Engineer: A phenylalanine juts from a loop of our target, an MmcQ/YjbR family DNA-binding protein from Actinomycetes.

The target is: MATTEDIRRWAMALPEVGETSHFRFHVPVFQVRGRTFLGMGRDETTAVFCIDEQEANDAAAEDPAVFEAVRRPDARRSFLGLQVRLADVDDERVRELVERAWRQQAPKRLTR

The starting 71-residue minibinder is: SNGVIIVVLPMQLIPMSIDAEKRAGKKAAEELMKRFDELYDKLESEGKLKEVGNRIEFTPEGMEEMIKFLQ

A model of the two together, with the target as the first chain:
Amino acid sequence: MATTEDIRRWAMALPEVGETSHFRFHVPVFQVRGRTFLGMGRDETTAVFCIDEQEANDAAAEDPAVFEAVRRPDARRSFLGLQVRLADVDDERVRELVERAWRQQAPKRLTR
Amino acid sequence: SNGVIIVVLPMQLIPMSIDAEKRAGKKAAEELMKRFDELYDKLESEGKLKEVGNRIEFTPEGMEEMIKFLQ
């Protein structure tokens, strides 16, 4: 099971990544050049990965008990990311999701 | 209506403050966060939201107030 420490290690190894926290809930949040790509759930047993919407929908359809595509609570229902239950996914796949989320949100020049 | 619970995650409760922090400066961002906290505490005290595990549960009325603030 990937832990917060594992996710931090993988995220911080990527270019231009910084860690902050949610201002109210104080859970870890990871950003690339100030743009959020990953945030931990309140009890750190889940995380949201800001990957491509189609990829998130595909994962959620594959295994809806483990993956959920989540949206902002606004009138447009803007896509936010993929929530993952960390206990139910191999560490290798979680690491891949960290990298894919980073790539989705990073400036194009960093992803070449 | 009162029997319906809307469930959200911390990352779903982010004001447009991230962009506002970049444009309006640190003081404006801090004021927005304070107003968020005041609203959140008020809704909790009125029983319109509660924290359950990794989620936050809202009544429909509580969620309506929060959405107006977050937009």

Analyst: Every structure and binding outcome here is computed by a prediction model, not measured.

Engineer: The first step changes the binder's N to L at position 54 and R to E at position 55. N54 hydrogen-bonds to target T46, and R55 pairs with target E68. Is that tolerated?

Analyst: No, predicted affinity drops, and no reliable pose emerges. E55 may repel the like-charged E68. We keep the starting design.

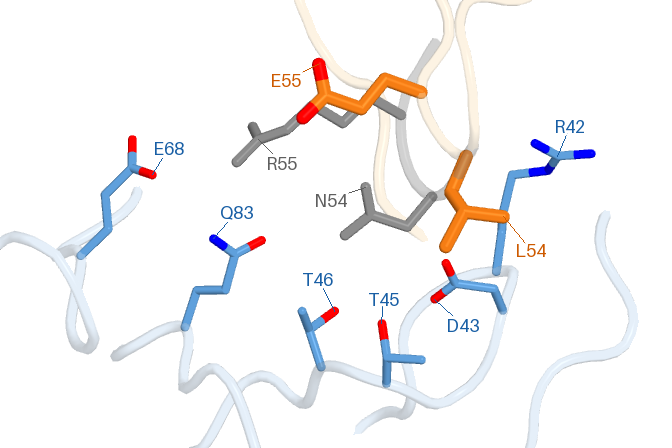
N to L at position 54 and R to E at position 55 are overlaid on the earlier pose, old side chains gray, new orange, and target residues including T46 and E68 blue. These views use one predicted model apiece and draw its polar contacts as dashes; some don't hold up in repeat predictions, and the text doesn't count them.

Engineer: How does D to Y at position 37 with N to D at position 54 compare? D37 forms a salt bridge with target R24, while N54 bonds to T46.

Analyst: It falls far short in predicted affinity, with no dependable pose. Losing the salt bridge may contribute.

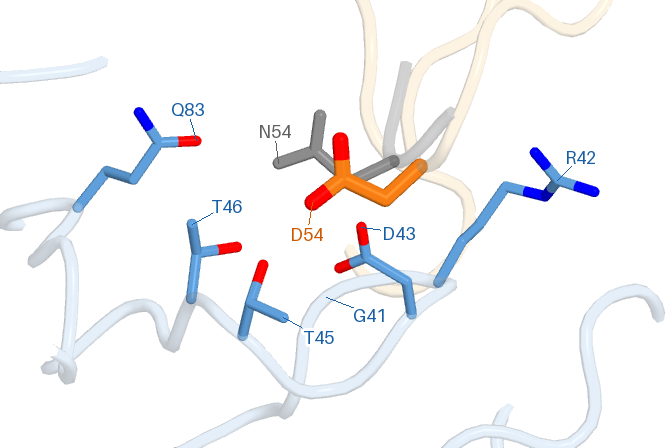
N to D at position 54 is overlaid on the earlier pose near target D43 and T46.

Engineer: In the binder's second helix, M33 touches target F23, and Y40 lies against target R24 and F25. Does M to L at position 33 with Y to Q at position 40 bind more strongly?

Analyst: No, it is predicted to be much weaker, and its placement is uncertain. That target loop may need tyrosine's broad ring.

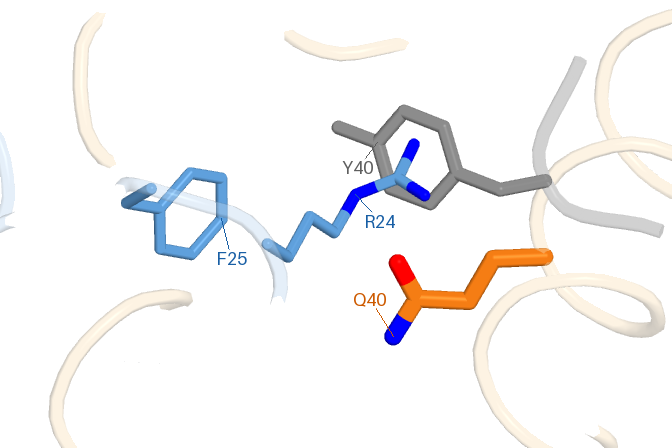
Y to Q at position 40 appears beside target R24 and F25.

Engineer: What happens with M to Y at position 11 and D to Q at position 41? M11 sits against target G39, V48 and L80, and D41 pairs with R24.

Analyst: Predicted binding goes down sharply, leaving no trustworthy pose. A hydroxyl on a greasy patch or the lost charge could be responsible.

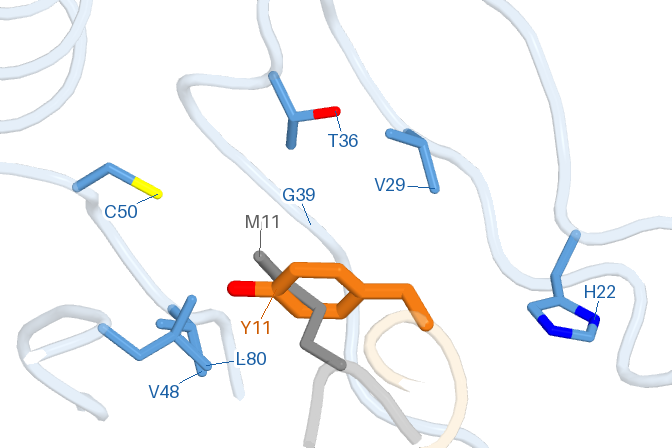
M to Y at position 11 faces target G39, V48 and L80.

Engineer: Would L to Q at position 9 with K to R at position 22 tighten or loosen the grip? L9, in a loop, touches target Q83; K22 has no lasting contact.

Analyst: Tighten it, by prediction, making this the best design so far. Q9 hydrogen-bonds to target T46 and Q83 and touches V48, while binder P10 gains packing. R22 makes no lasting contact, so Q9 seems the likelier cause.

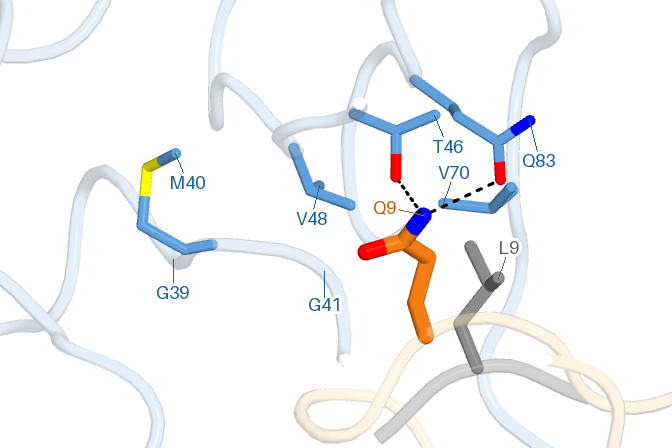
L to Q at position 9 appears with target T46, V48 and Q83.

Engineer: What do P to Y at position 10 and M to H at position 33 do to affinity? P10 has a backbone hydrogen bond to target H22 and nestles among F25, V27, G41 and R42; M33 touches F23.

Analyst: They lower predicted affinity. Y10 bonds to R42 and H33 still meets F23, but the binder shifts and loses its backbone bonds to H22, perhaps to accommodate tyrosine.

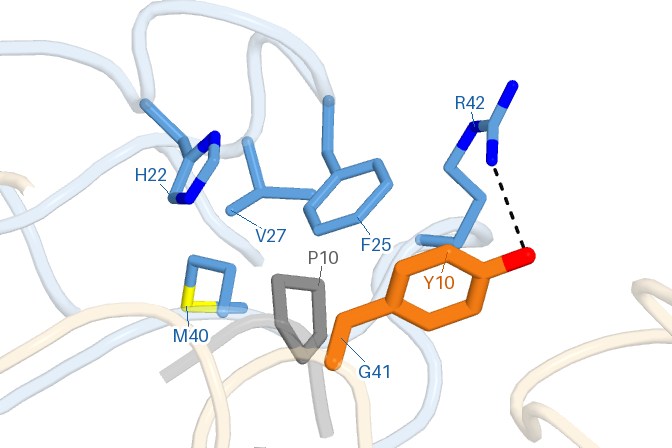
P to Y at position 10 sits among target H22, F25 and R42.

Engineer: Are D to K at position 37 and Y to Q at position 40 tolerated? Both old residues engage target R24, and Y40 also covers F25.

Analyst: No, much predicted affinity is lost. K37 touches F23, and Q40 bonds to R24 but leaves F25. A positive charge near arginine and the missing ring probably outweigh that bond.

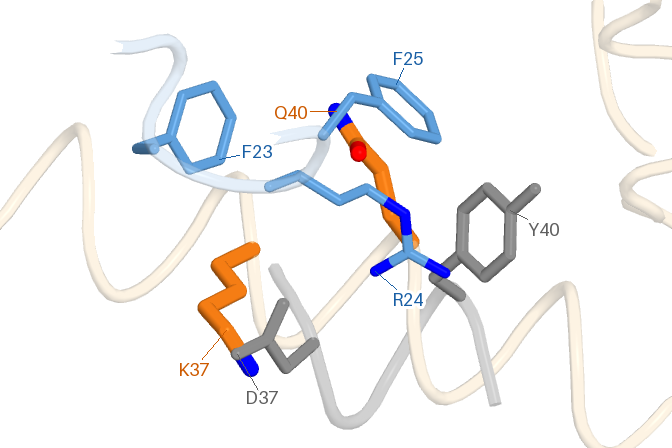
D to K at position 37 and Y to Q at position 40 face target F23, R24 and F25.

Engineer: D41 pairs with target R24, and N54 now bonds to target D43. How does D to S at position 41 with N to W at position 54 compare?

Analyst: Predicted binding falls short of the best design so far. W54 rests on D43, while S41 loses touch with the target. Giving up those polar interactions likely costs more than the packing returns.

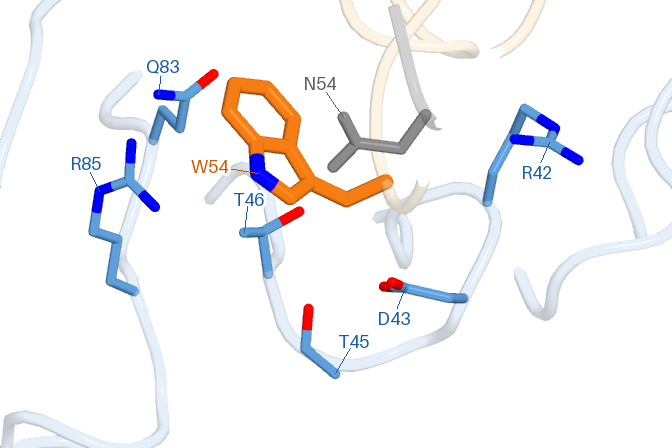
N to W at position 54 lies near target R42 and D43.

Engineer: Does P to M at position 10 with L to F at position 13 bind more strongly? Both old residues touch target F25 and make backbone bonds to H22.

Analyst: No, it is modelled as far weaker. The binder moves, M10 only grazes H22, and F13 meets target P73. The larger side chains may not fit the original arrangement.

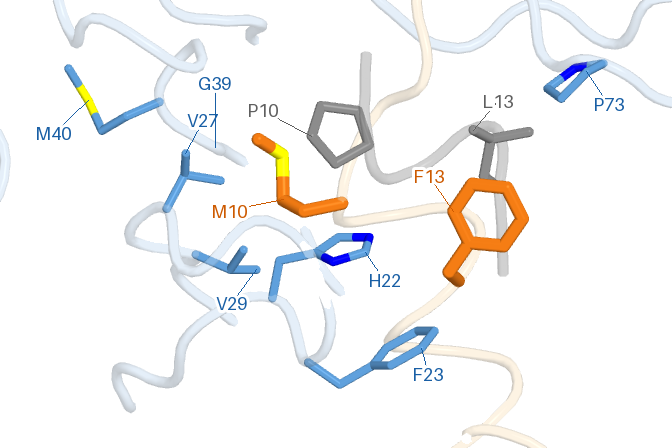
P to M at position 10 and L to F at position 13 appear near target H22 and P73, with the old binder overlaid on the new pose.

Engineer: What happens with Y to W at position 40 and I to Q at position 56? Both old residues contact target F25, and Y40 also meets R24.

Analyst: Expected binding goes down steeply. W40 keeps both partners, but Q56, on a strand, meets R42 instead. F25 may need that hydrophobic cover.

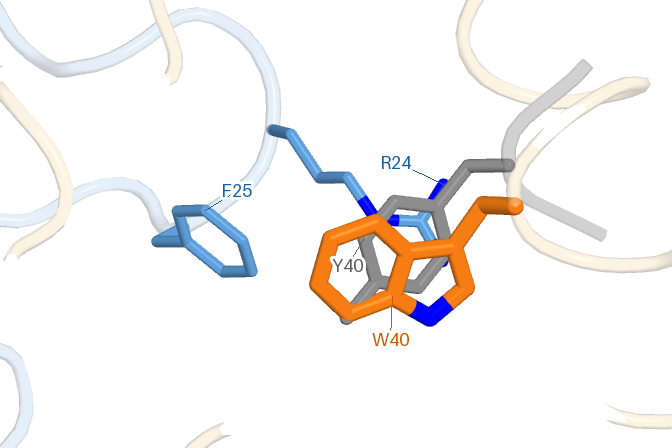
Y to W at position 40 faces target R24 and F25.

Engineer: Would F to Y at position 36 with M to Y at position 63 tighten or loosen the grip? F36 touches target F23 and R24; M63 touches P73.

Analyst: Loosen it greatly, by prediction. Both tyrosines keep the same partners, so the contacts don't explain it.

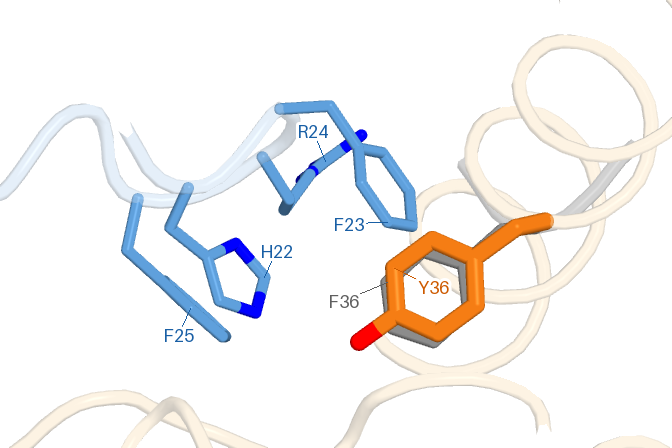
F to Y at position 36 sits beside target F23 and R24.

Engineer: What do P to Q at position 15 and M to H at position 33 do to affinity? Both old residues lean on target F23.

Analyst: They raise predicted affinity, and both carry forward. H33 stays on F23, while Q15 bonds to target T36 and touches L80. The pose shifts, engaging binder I14, M16 and S17 but breaking Q9's bond to T46. Since H33 also appears in a losing step, replacing proline may be what reseats the first helix.

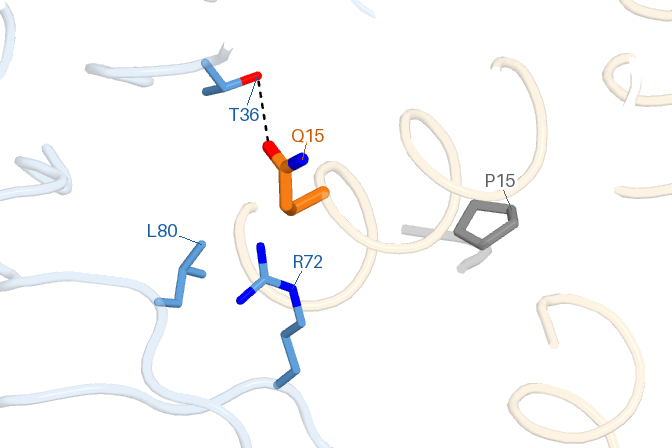
P to Q at position 15 appears near target T36 and L80, with the old binder overlaid on the new pose.

Engineer: Are Q to L at position 9 and M to F at position 11 tolerated? Q9 now contacts only target Q83; M11 touches G39 and V48.

Analyst: Yes, and predicted affinity even improves, so both stay. L9 meets target V70 and Q83, and F11 spans T36, G39, V48, C50 and L80. The ring probably fills this largely nonpolar patch better, and the earlier shift may have made glutamine dispensable.

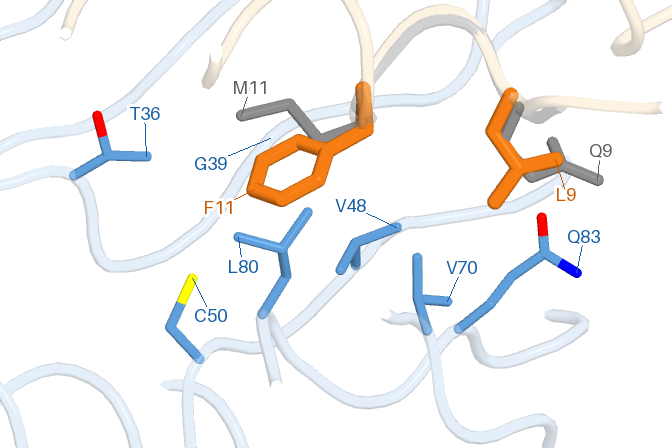
Q to L at position 9 and M to F at position 11 face target V48, C50, V70 and Q83.

Engineer: How does F to W at position 11 with Q to E at position 12 compare? F11 covers that patch; Q12 touches target V70 and L80 and bonds to R71's backbone.

Analyst: Its predicted affinity falls short. W11 reaches target V29 but leaves C50 and L80, and Q15 loses T36, suggesting crowding. E12 keeps its packing but lacks the backbone bond, plausibly because glutamate has no amide donor.

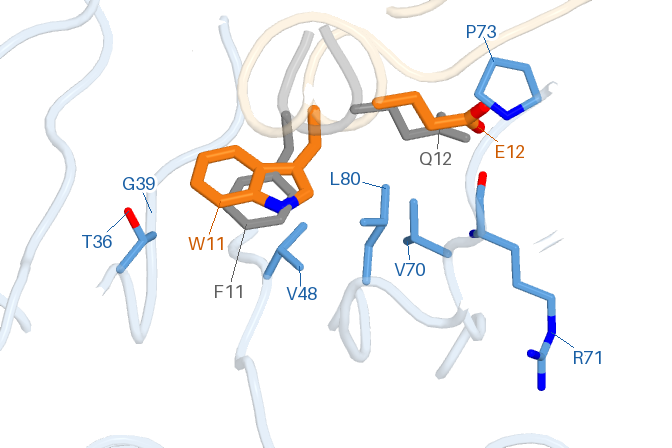
F to W at position 11 and Q to E at position 12 appear with target V48, R71 and L80.

Engineer: Does F to Y at position 36 with E to S at position 44 bind more strongly? F36 now touches target F23, R24 and F25; E44 just brushes R24.

Analyst: No, it is predicted to be far weaker. Y36 loses F25, and S44 has no stable contact. Both steps with Y36 fare badly, hinting that its hydroxyl is unwelcome, though neither isolates it.

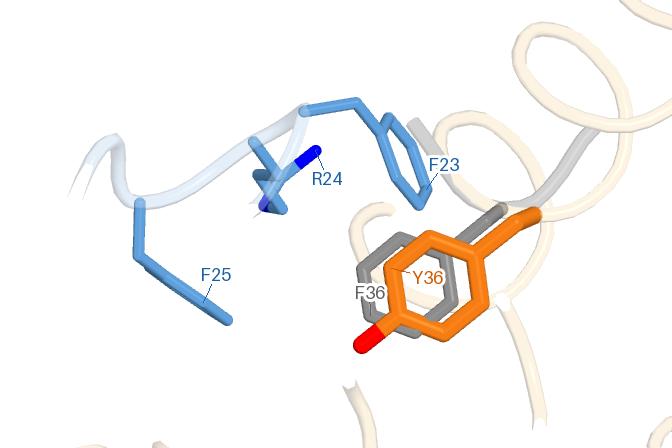
F to Y at position 36 faces target F23, R24 and F25.

Engineer: What happens with F to H at position 11 and E to Q at position 51? F11 covers the patch around target V48, and E51 pairs with target R42.

Analyst: Predicted binding goes down sharply, with no credible pose. A smaller polar ring and a lost charge could both contribute.

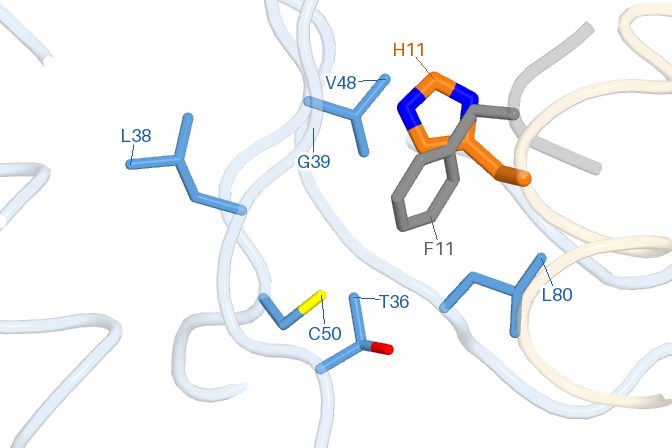
F to H at position 11 is overlaid on the earlier pose near target V48, C50 and L80.

Engineer: Which design is best overall?

Analyst: The one carrying F11, Q15, R22 and H33, with L9 restored, is predicted to bind far better than the start: SNGVIIVVLPFQLIQMSIDAERRAGKKAAEELHKRFDELYDKLESEGKLKEVGNRIEFTPEGMEEMIKFLQ

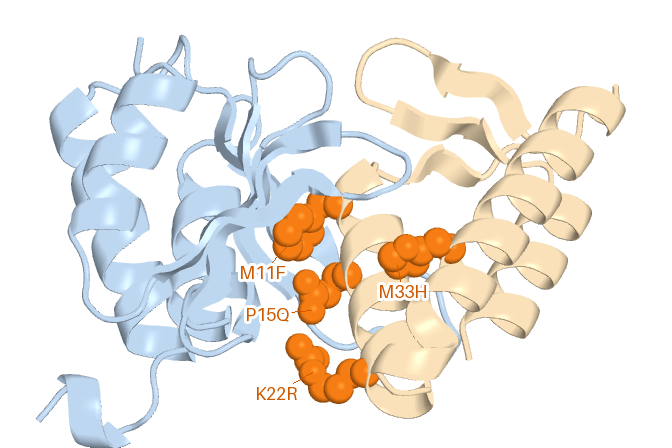
The final complex shows the target in pale blue and the binder in pale orange, with changed side chains as orange spheres.

Engineer: What does this target want from a binder?

Analyst: The predictions favor phenylalanine at position 11 against target V48, C50 and L80, with glutamines at 12 and 15 bonding to target R71's backbone and T36. Around the target's F23 to F25 loop, they favor compact P10, aliphatic L13 and I56, and aromatic F36 and Y40. They also favor complementary charges: binder D37 and D41 for R24, E51 for R42, and R55 for E68.

Substitutions come in pairs, so individual preferences remain inferences. Still, the predictions argue against removing those charges, adding bulk at 10 and 13, putting a hydroxyl at 36, or placing a polar or oversized ring at 11.